Substitutions in a minibinder against a NIPSNAP domain-containing protein

The target is a NIPSNAP domain-containing protein from Halieaceae, possibly a single domain of it. Its site combines helices, strands and a short loop, with aromatic side chains lying among charged ones.

Target sequence: MKNVLLAVLLLLPLGAMAQEDYSWGSYWSVTSVDTMDGRFDDYIADLKKNWRRSLEMQKKDGHVLSYRMFANADKRMGEPDLWLFVEHKSAGSAYDLPYDYWEKMADKLWGSTEKGDKANVKRGELRTIMSSTLLREFDFK

Starting binder, 63 residues: MTLHEILGQMVFKELMQLYKDSDKEARESFALQEEVGMDDPEVNEVIRIIYQIRVNTKIGLFA

Every structure and effect here is computed rather than measured, the effects by comparing predicted interfaces. All substitutions are in the binder, and each design is built on and compared with the baseline, the best design so far.

Design 1. Histidine in place of Met10, a loop residue that grazes target Asn120: predicted binding deteriorates versus the baseline. The variant cannot be placed reliably on the target, and so faint an original contact does not explain the loss.

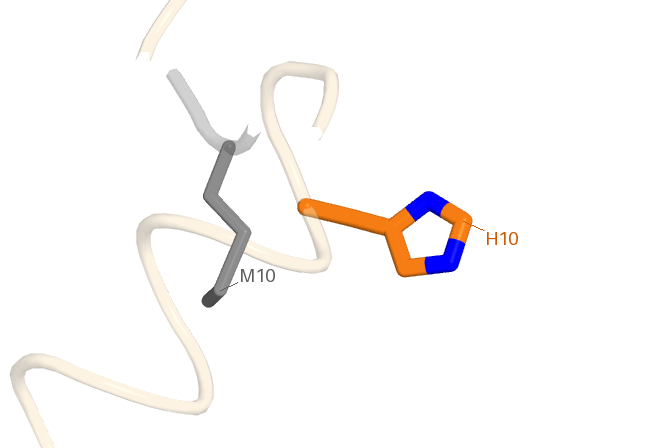
Histidine in place of Met10, overlaid on the baseline pose, with the old side chain gray, the new one orange and no target residue (blue elsewhere) near enough to draw. Dashes in these pictures mark polar contacts in a single prediction; the discussion ignores those that don't recur across predictions.

Design 2. Asparagine stands in place of Glu5, which rests against target Thr128, and valine in place of Arg27, which has no steady partner. The predicted outcome for engagement of the target is a loss. With no dependable model of the complex, neither substitution can be singled out.

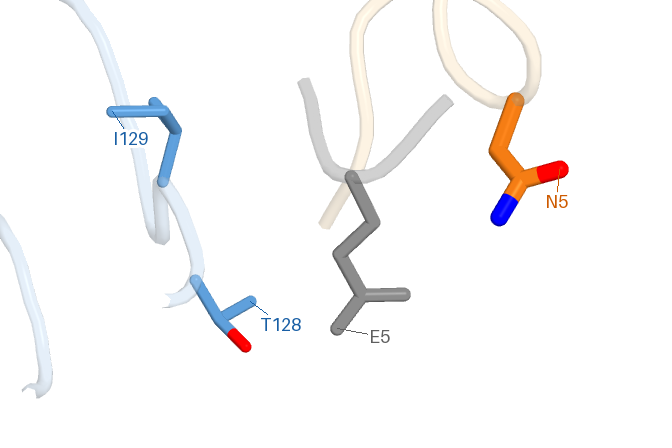
Asparagine in place of Glu5, overlaid on the baseline pose beside target Thr128 and Ile129.

Design 3. This has tyrosine in place of Arg27 and methionine in place of Phe62, whose ring sits among target Trp51, Trp102, Met105, Leu109 and Trp110. For this variant, predicted affinity falls. Its binding geometry is uncertain, but flexible methionine may fill that hydrophobic pocket less well than a ring.

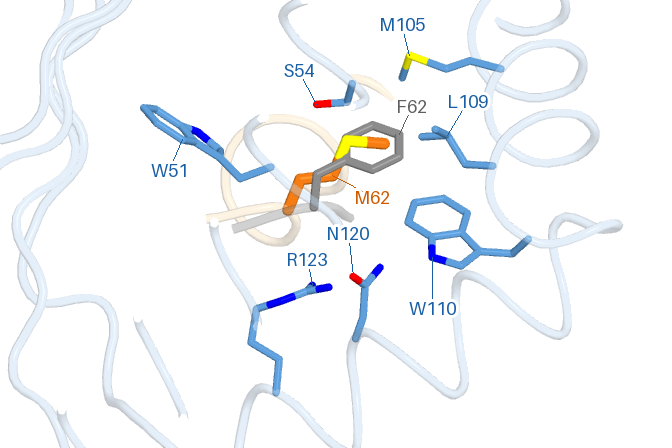
Methionine in place of Phe62, with target Trp51, Met105, Leu109 and Trp110.

Design 4. Threonine goes in place of Gln9, which hydrogen-bonds to the backbone of target Gly124, and aspartate in place of the terminal Ala63, which touches target Tyr43, Trp51 and Arg127. Computed affinity is roughly maintained, and the baseline stays. Asp63 adds a hydrogen bond to target Thr31 while Thr9 loses contact, so gains and losses may cancel.

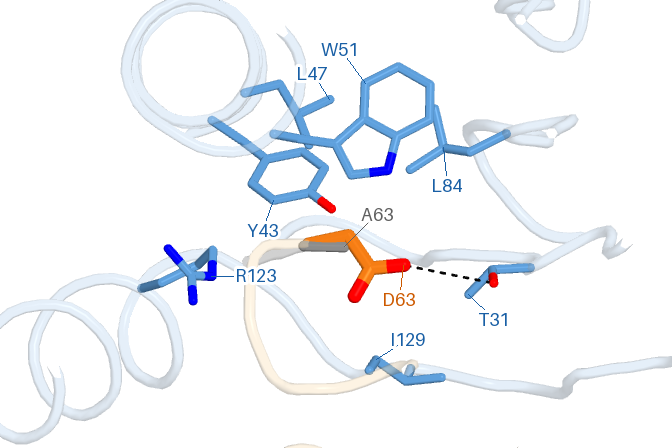
Aspartate in place of Ala63, with target Thr31, Tyr43 and Trp51.

Design 5. Leucine stands in place of Phe12, which nestles against target Ala106, Trp110, Thr113, Gly116 and Asp117, and asparagine in place of Leu61, which leans on target Trp102. Owing to the pair, the modelled complex weakens. No reliable arrangement emerges, though both substitutions remove hydrophobic surface, a plausible cause.

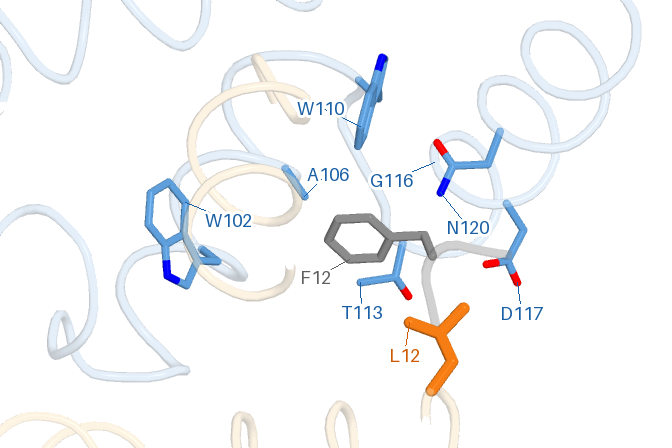
Leucine in place of Phe12, overlaid on the baseline pose near target Ala106, Trp110 and Asp117.

Design 6. Methionine in place of Lys20, which lies against target Tyr99, and tryptophan in place of Glu34, which has no lasting contact: predicted binding deteriorates. The binder's position becomes uncertain, leaving the effect of these second-helix substitutions unexplained.

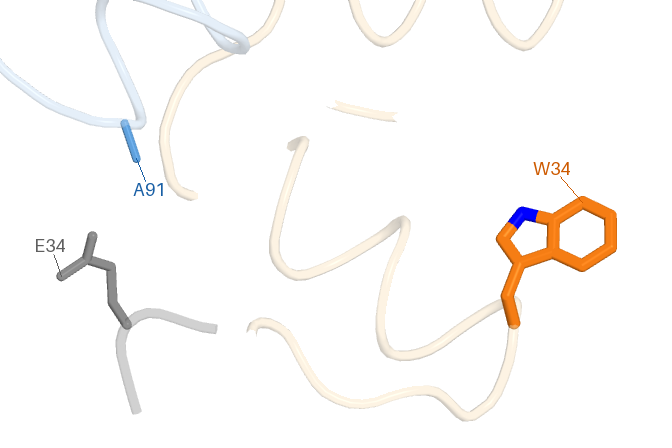
Tryptophan in place of Glu34, overlaid on the baseline pose near target Ala91.

Design 7. Valine goes in place of Gln33, which has no steady partner, and threonine in place of the pocket-filling Phe62. The computed outcome is a loss of binding, with no trustworthy placement. Small, polar threonine probably cannot cover the target tryptophans as phenylalanine does.

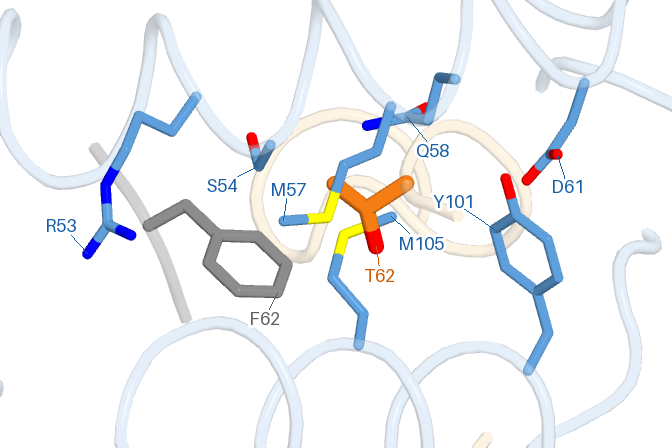
Threonine in place of Phe62, overlaid on the baseline pose near target Ser54, Met57 and Met105.

Design 8. In the third helix, aspartate stands in place of Arg54, which hydrogen-bonds to the backbone of target Tyr95, and arginine in place of Lys58, which does likewise with target Ala94. Predicted affinity falls relative to the baseline. The new contacts are unresolved, but aspartate cannot donate a hydrogen bond to a backbone carbonyl as arginine can, which may contribute.

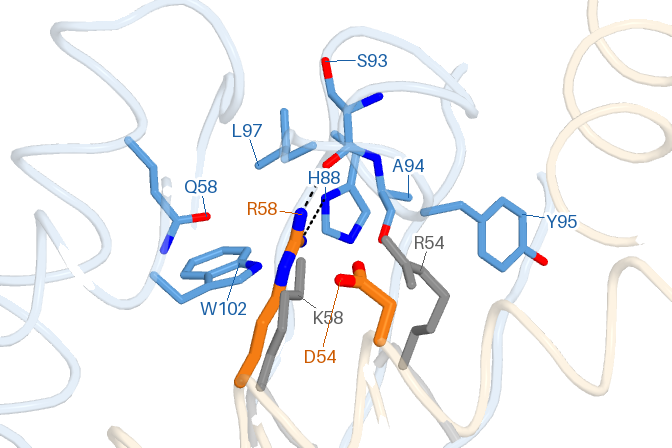
Aspartate in place of Arg54 and arginine in place of Lys58, with target Ala94, Tyr95 and Trp102.

Design 9. Leucine goes in place of Ala26, a second-helix residue that only brushes target Asp96. Predicted affinity increases greatly, and this becomes the baseline. Leu26 itself still hardly touches Asp96, but binder Arg27 now forms a salt bridge with that aspartate, and binder Lys58 bonds to the backbone of target Ser93, while some hydrogen bonds elsewhere lapse. The benefit seems indirect, perhaps from a change in how the helix sits.

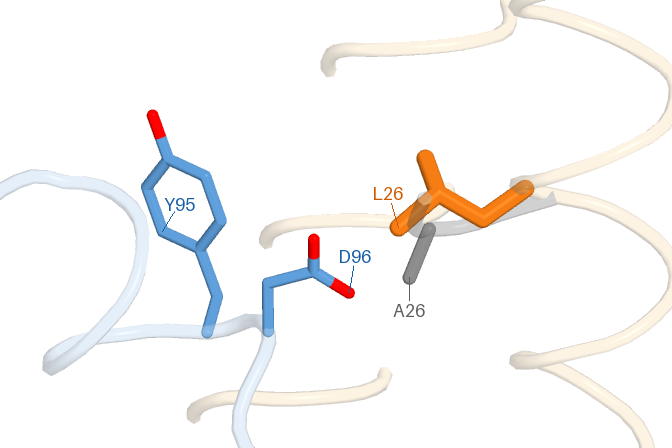
Leucine in place of Ala26, with target Tyr95 and Asp96.

Design 10. Asparagine stands in place of Glu5, next to target Thr128, and aspartate in place of Phe62, in the hydrophobic pocket. The modelled complex weakens sharply. Asp62 touches target Trp51 and hydrogen-bonds to target Ser54, but no longer reaches the pocket's Trp102, Met105, Leu109 or Trp110, and binder Arg27 loses its salt bridge. Trading the ring for a charge is the likeliest cause, although Asn5 also makes less contact.

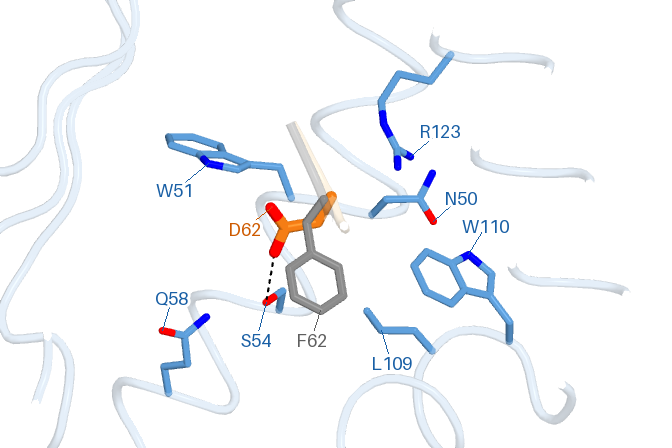
Aspartate in place of Phe62, with target Trp51, Ser54, Leu109 and Trp110.

Design 11. Leucine in place of Val55, which rests on target Tyr95, and alanine in place of Asn56, which hydrogen-bonds to target Ser132: predicted binding improves, and both are carried forward. Leu55 reaches Ser29 and Leu134 on the target's strands, and binder His4 gains a hydrogen bond to Ser132. Longer hydrophobic reach may help while His4 makes up for the missing asparagine.

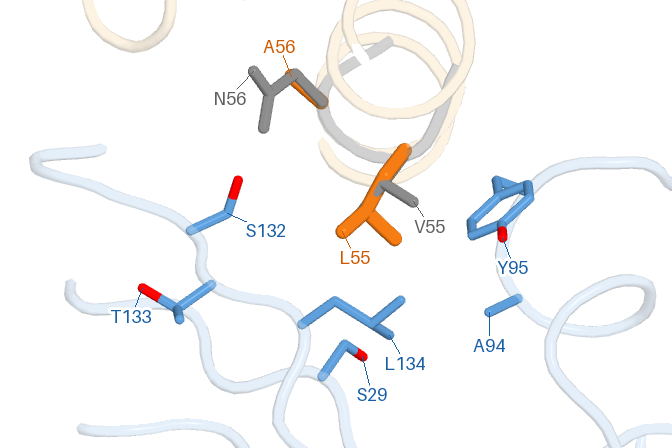
Leucine in place of Val55 and alanine in place of Asn56, with target Ser29, Tyr95, Ser132 and Leu134.

Design 12. Valine goes in place of Tyr19, which contacts target Leu97, Tyr99 and Trp102, and glutamine in place of Ala63, beside target Trp51. The predicted outcome is essentially no change, and neither is kept. Val19 still meets both aromatic rings but loses the hydrogen bond to the Leu97 backbone. New bonds, including one from Gln63 to target Thr31, may compensate.

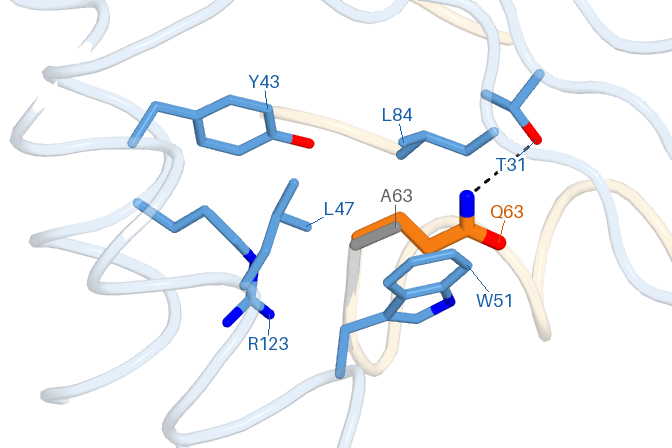
Glutamine in place of Ala63, with target Thr31, Tyr43 and Trp51.

Design 13. Phenylalanine stands in place of Leu26, at the edge of target Asp96, and tyrosine in place of Lys58, which bonds to the backbone of target Ala94 and lies along target Trp102. Predicted affinity falls steeply. Phe26 meets target Tyr95 and Asp96, while Tyr58 reaches target Gln58 and His88 but gives up the Ala94 bond. The rings may be too bulky, or the lysine's charged tip may matter more than the added contacts.

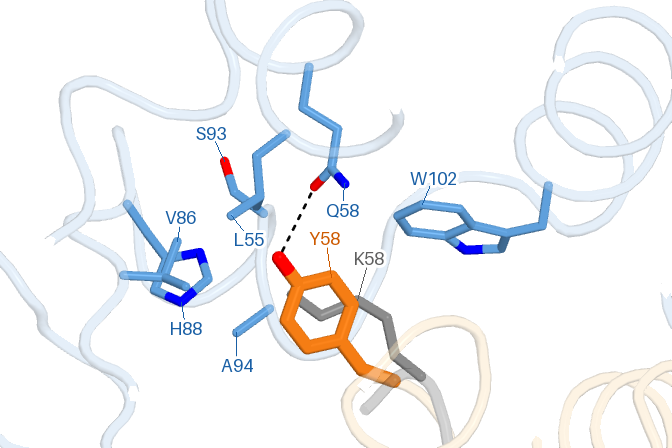
Tyrosine in place of Lys58, with target Gln58, His88, Ala94 and Trp102.

Design 14. This has tyrosine in place of Val11, a loop residue against target Asp117, and asparagine in place of Leu26, near target Asp96. Computed affinity decreases, even though Tyr11 extends to target Val121 and Asn26 hydrogen-bonds to Asp96. Binder Arg54 loses a salt bridge to that aspartate, and asparagine suits helices less well than leucine, so either factor could contribute.

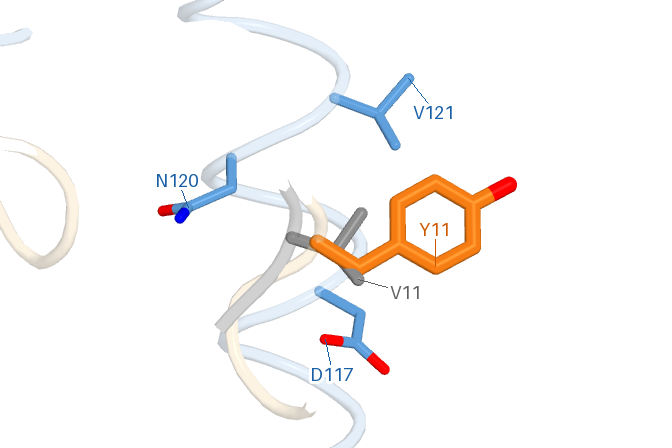
Tyrosine in place of Val11, with target Asp117, Asn120 and Val121.

Design 15. Serine goes in place of Lys13, which touches target Asp117 and bonds to it through its own backbone, and arginine in place of Tyr51, which lies on target Tyr95. Owing to these substitutions, the modelled complex strengthens, giving a new baseline. Ser13 adds a side-chain hydrogen bond to Asp117, while Arg51 keeps the Tyr95 contact and forms a salt bridge with target Asp96 as binder Arg54 loses its own. Each gives a target carboxylate a suitable partner, so either may account for the gain.

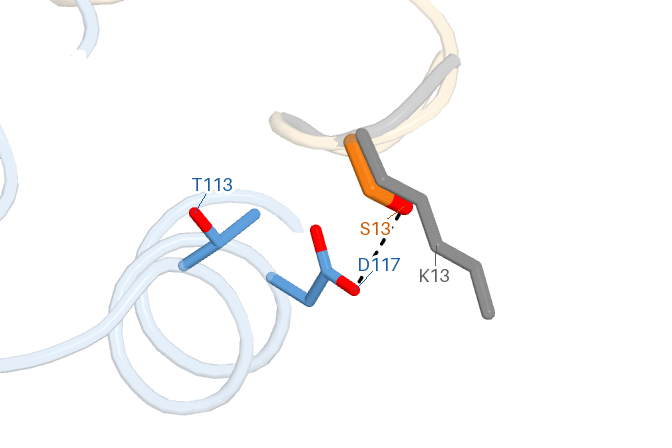
Serine in place of Lys13, with target Thr113 and Asp117.

Design 16. Serine in place of Val11, against target Asp117, and alanine in place of Gly60, whose backbone bonds to target Asn120: predicted binding improves, and both join the baseline. The Ala60 backbone bonds to target Arg123 and Arg127. Ser11 makes little contact, but binder Met10 and Phe12 now engage Asn120, while the first helix sheds some contacts. Alanine may steady the end of the third helix, and serine may let the loop settle differently.

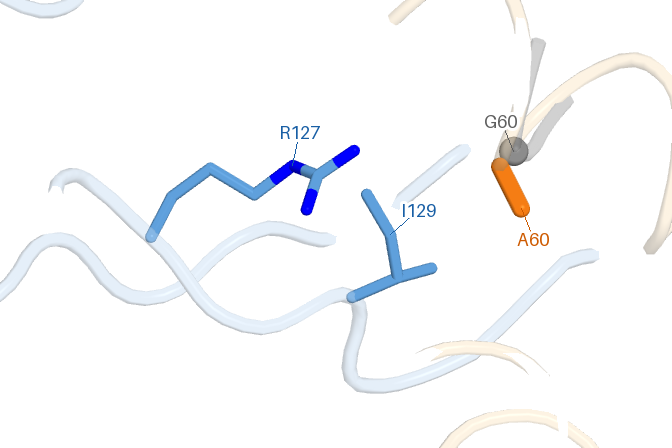
Alanine in place of Gly60, with target Arg127 and Ile129.

Design 17. Glutamate stands in place of Arg51, the partner of target Asp96, and arginine in place of Lys58, which contacts target Ala94 and Trp102. The predicted outcome for engagement is a loss. Arg58 preserves the lysine's contacts, whereas Glu51 sets a negative charge beside Asp96. Repulsion replacing attraction is the likelier explanation, though Arg58 is never tested alone.

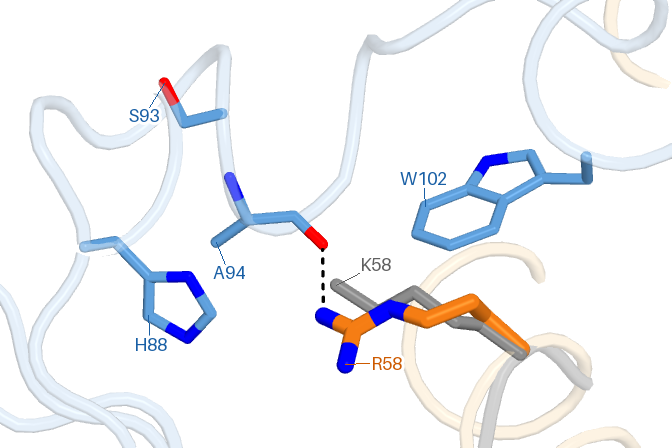
Arginine in place of Lys58, with target His88, Ser93, Ala94 and Trp102.

Design 18. Aspartate goes in place of Ile59, which rests on target Thr31 and Ile129, and glutamate in place of Ala60, whose backbone bonds to target Arg123 and Arg127. Predicted affinity stays about level, so the baseline stands. Asp59 hydrogen-bonds to target Thr31 and Ser132, and Glu60 forms a salt bridge with Arg127 and touches Ile129. These gains may just repay the cost of stripping water from the new charges.

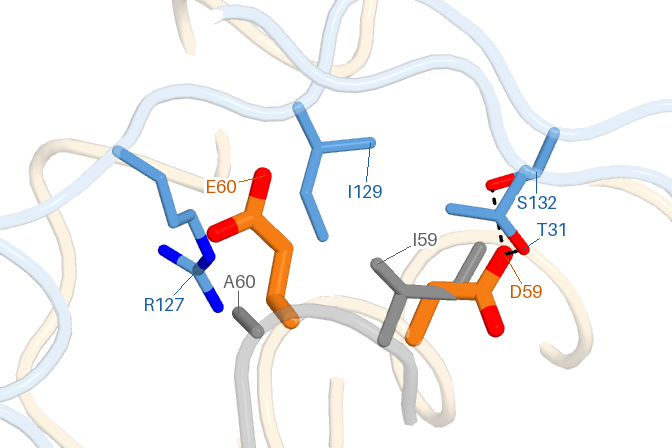
Aspartate in place of Ile59 and glutamate in place of Ala60, with target Thr31, Arg127, Ile129 and Ser132.

Design 19. Tyrosine stands in place of Phe12, seated by target Ala106, Trp110 and Asp117, and tryptophan in place of Tyr19, which hydrogen-bonds to target Trp102 and the Leu97 backbone. With the baseline as reference, computed affinity decreases. Tyr12 loses the Ala106 contact, the binder backbone at positions 12 and 13 lets go of Asp117, and Trp19 keeps neither hydrogen bond. The larger side chains probably disturb a close fit.

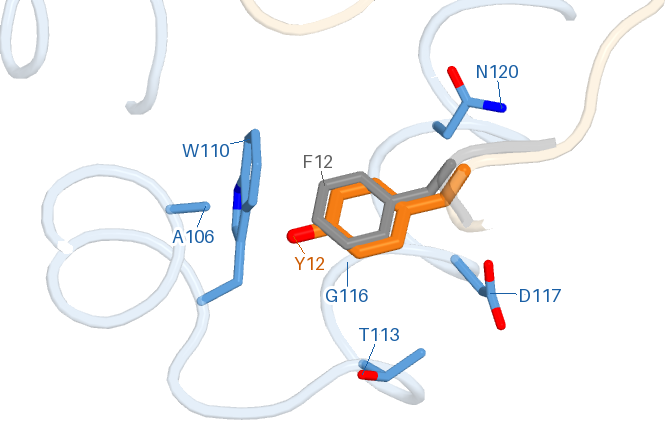
Tyrosine in place of Phe12, with target Ala106, Trp110, Asp117 and Asn120.

The best overall is design 16, predicted to bind far better than the start. It differs from the starting binder in carrying Ser11, Ser13, Leu26, Arg51, Leu55, Ala56 and Ala60.

Final sequence: MTLHEILGQMSFSELMQLYKDSDKELRESFALQEEVGMDDPEVNEVIRIIRQIRLATKIALFA

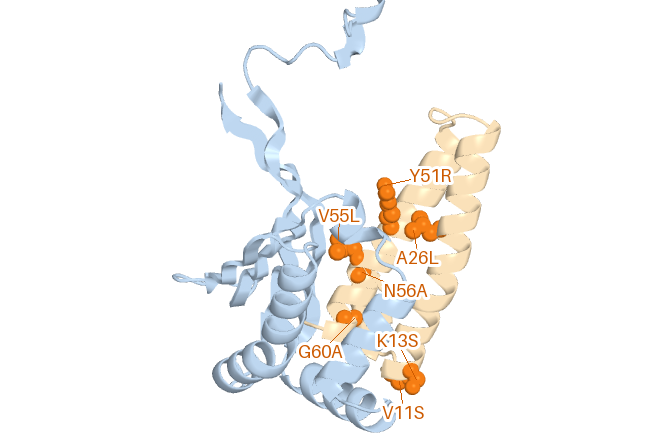
The whole final complex, with the target pale blue, the binder pale orange and side chains that differ from the start as orange spheres.

The predictions favor phenylalanine at binder position 62, in the pocket of target Trp102, Met105, Leu109 and Trp110, and at position 12, against the target's helical surface from Ala106 to Asn120. Every design replacing either ring fares worse, though always alongside another substitution. Around these anchors, the favored designs give the target's aspartates complementary partners: arginine at binder position 51 for Asp96, and serine at 13, with the adjoining backbone, for Asp117.

Leucine at binder position 26 has the clearest support, since its large predicted gain comes from a single substitution. Leu55 with Ala56, and Ser11 with Ala60, are favored as pairs, and the binder's Arg54 and Lys58 appear worth keeping for their bonds to the target backbone. Binder positions 59 and 63 accept polar side chains that reach target Thr31, without net gain in the combinations tried. The predictions argue against acidic residues at binder positions 51, 54 and 62, and against combinations that bring bulkier rings to 11, 12, 19, 26 or 58, even when those rings add contacts.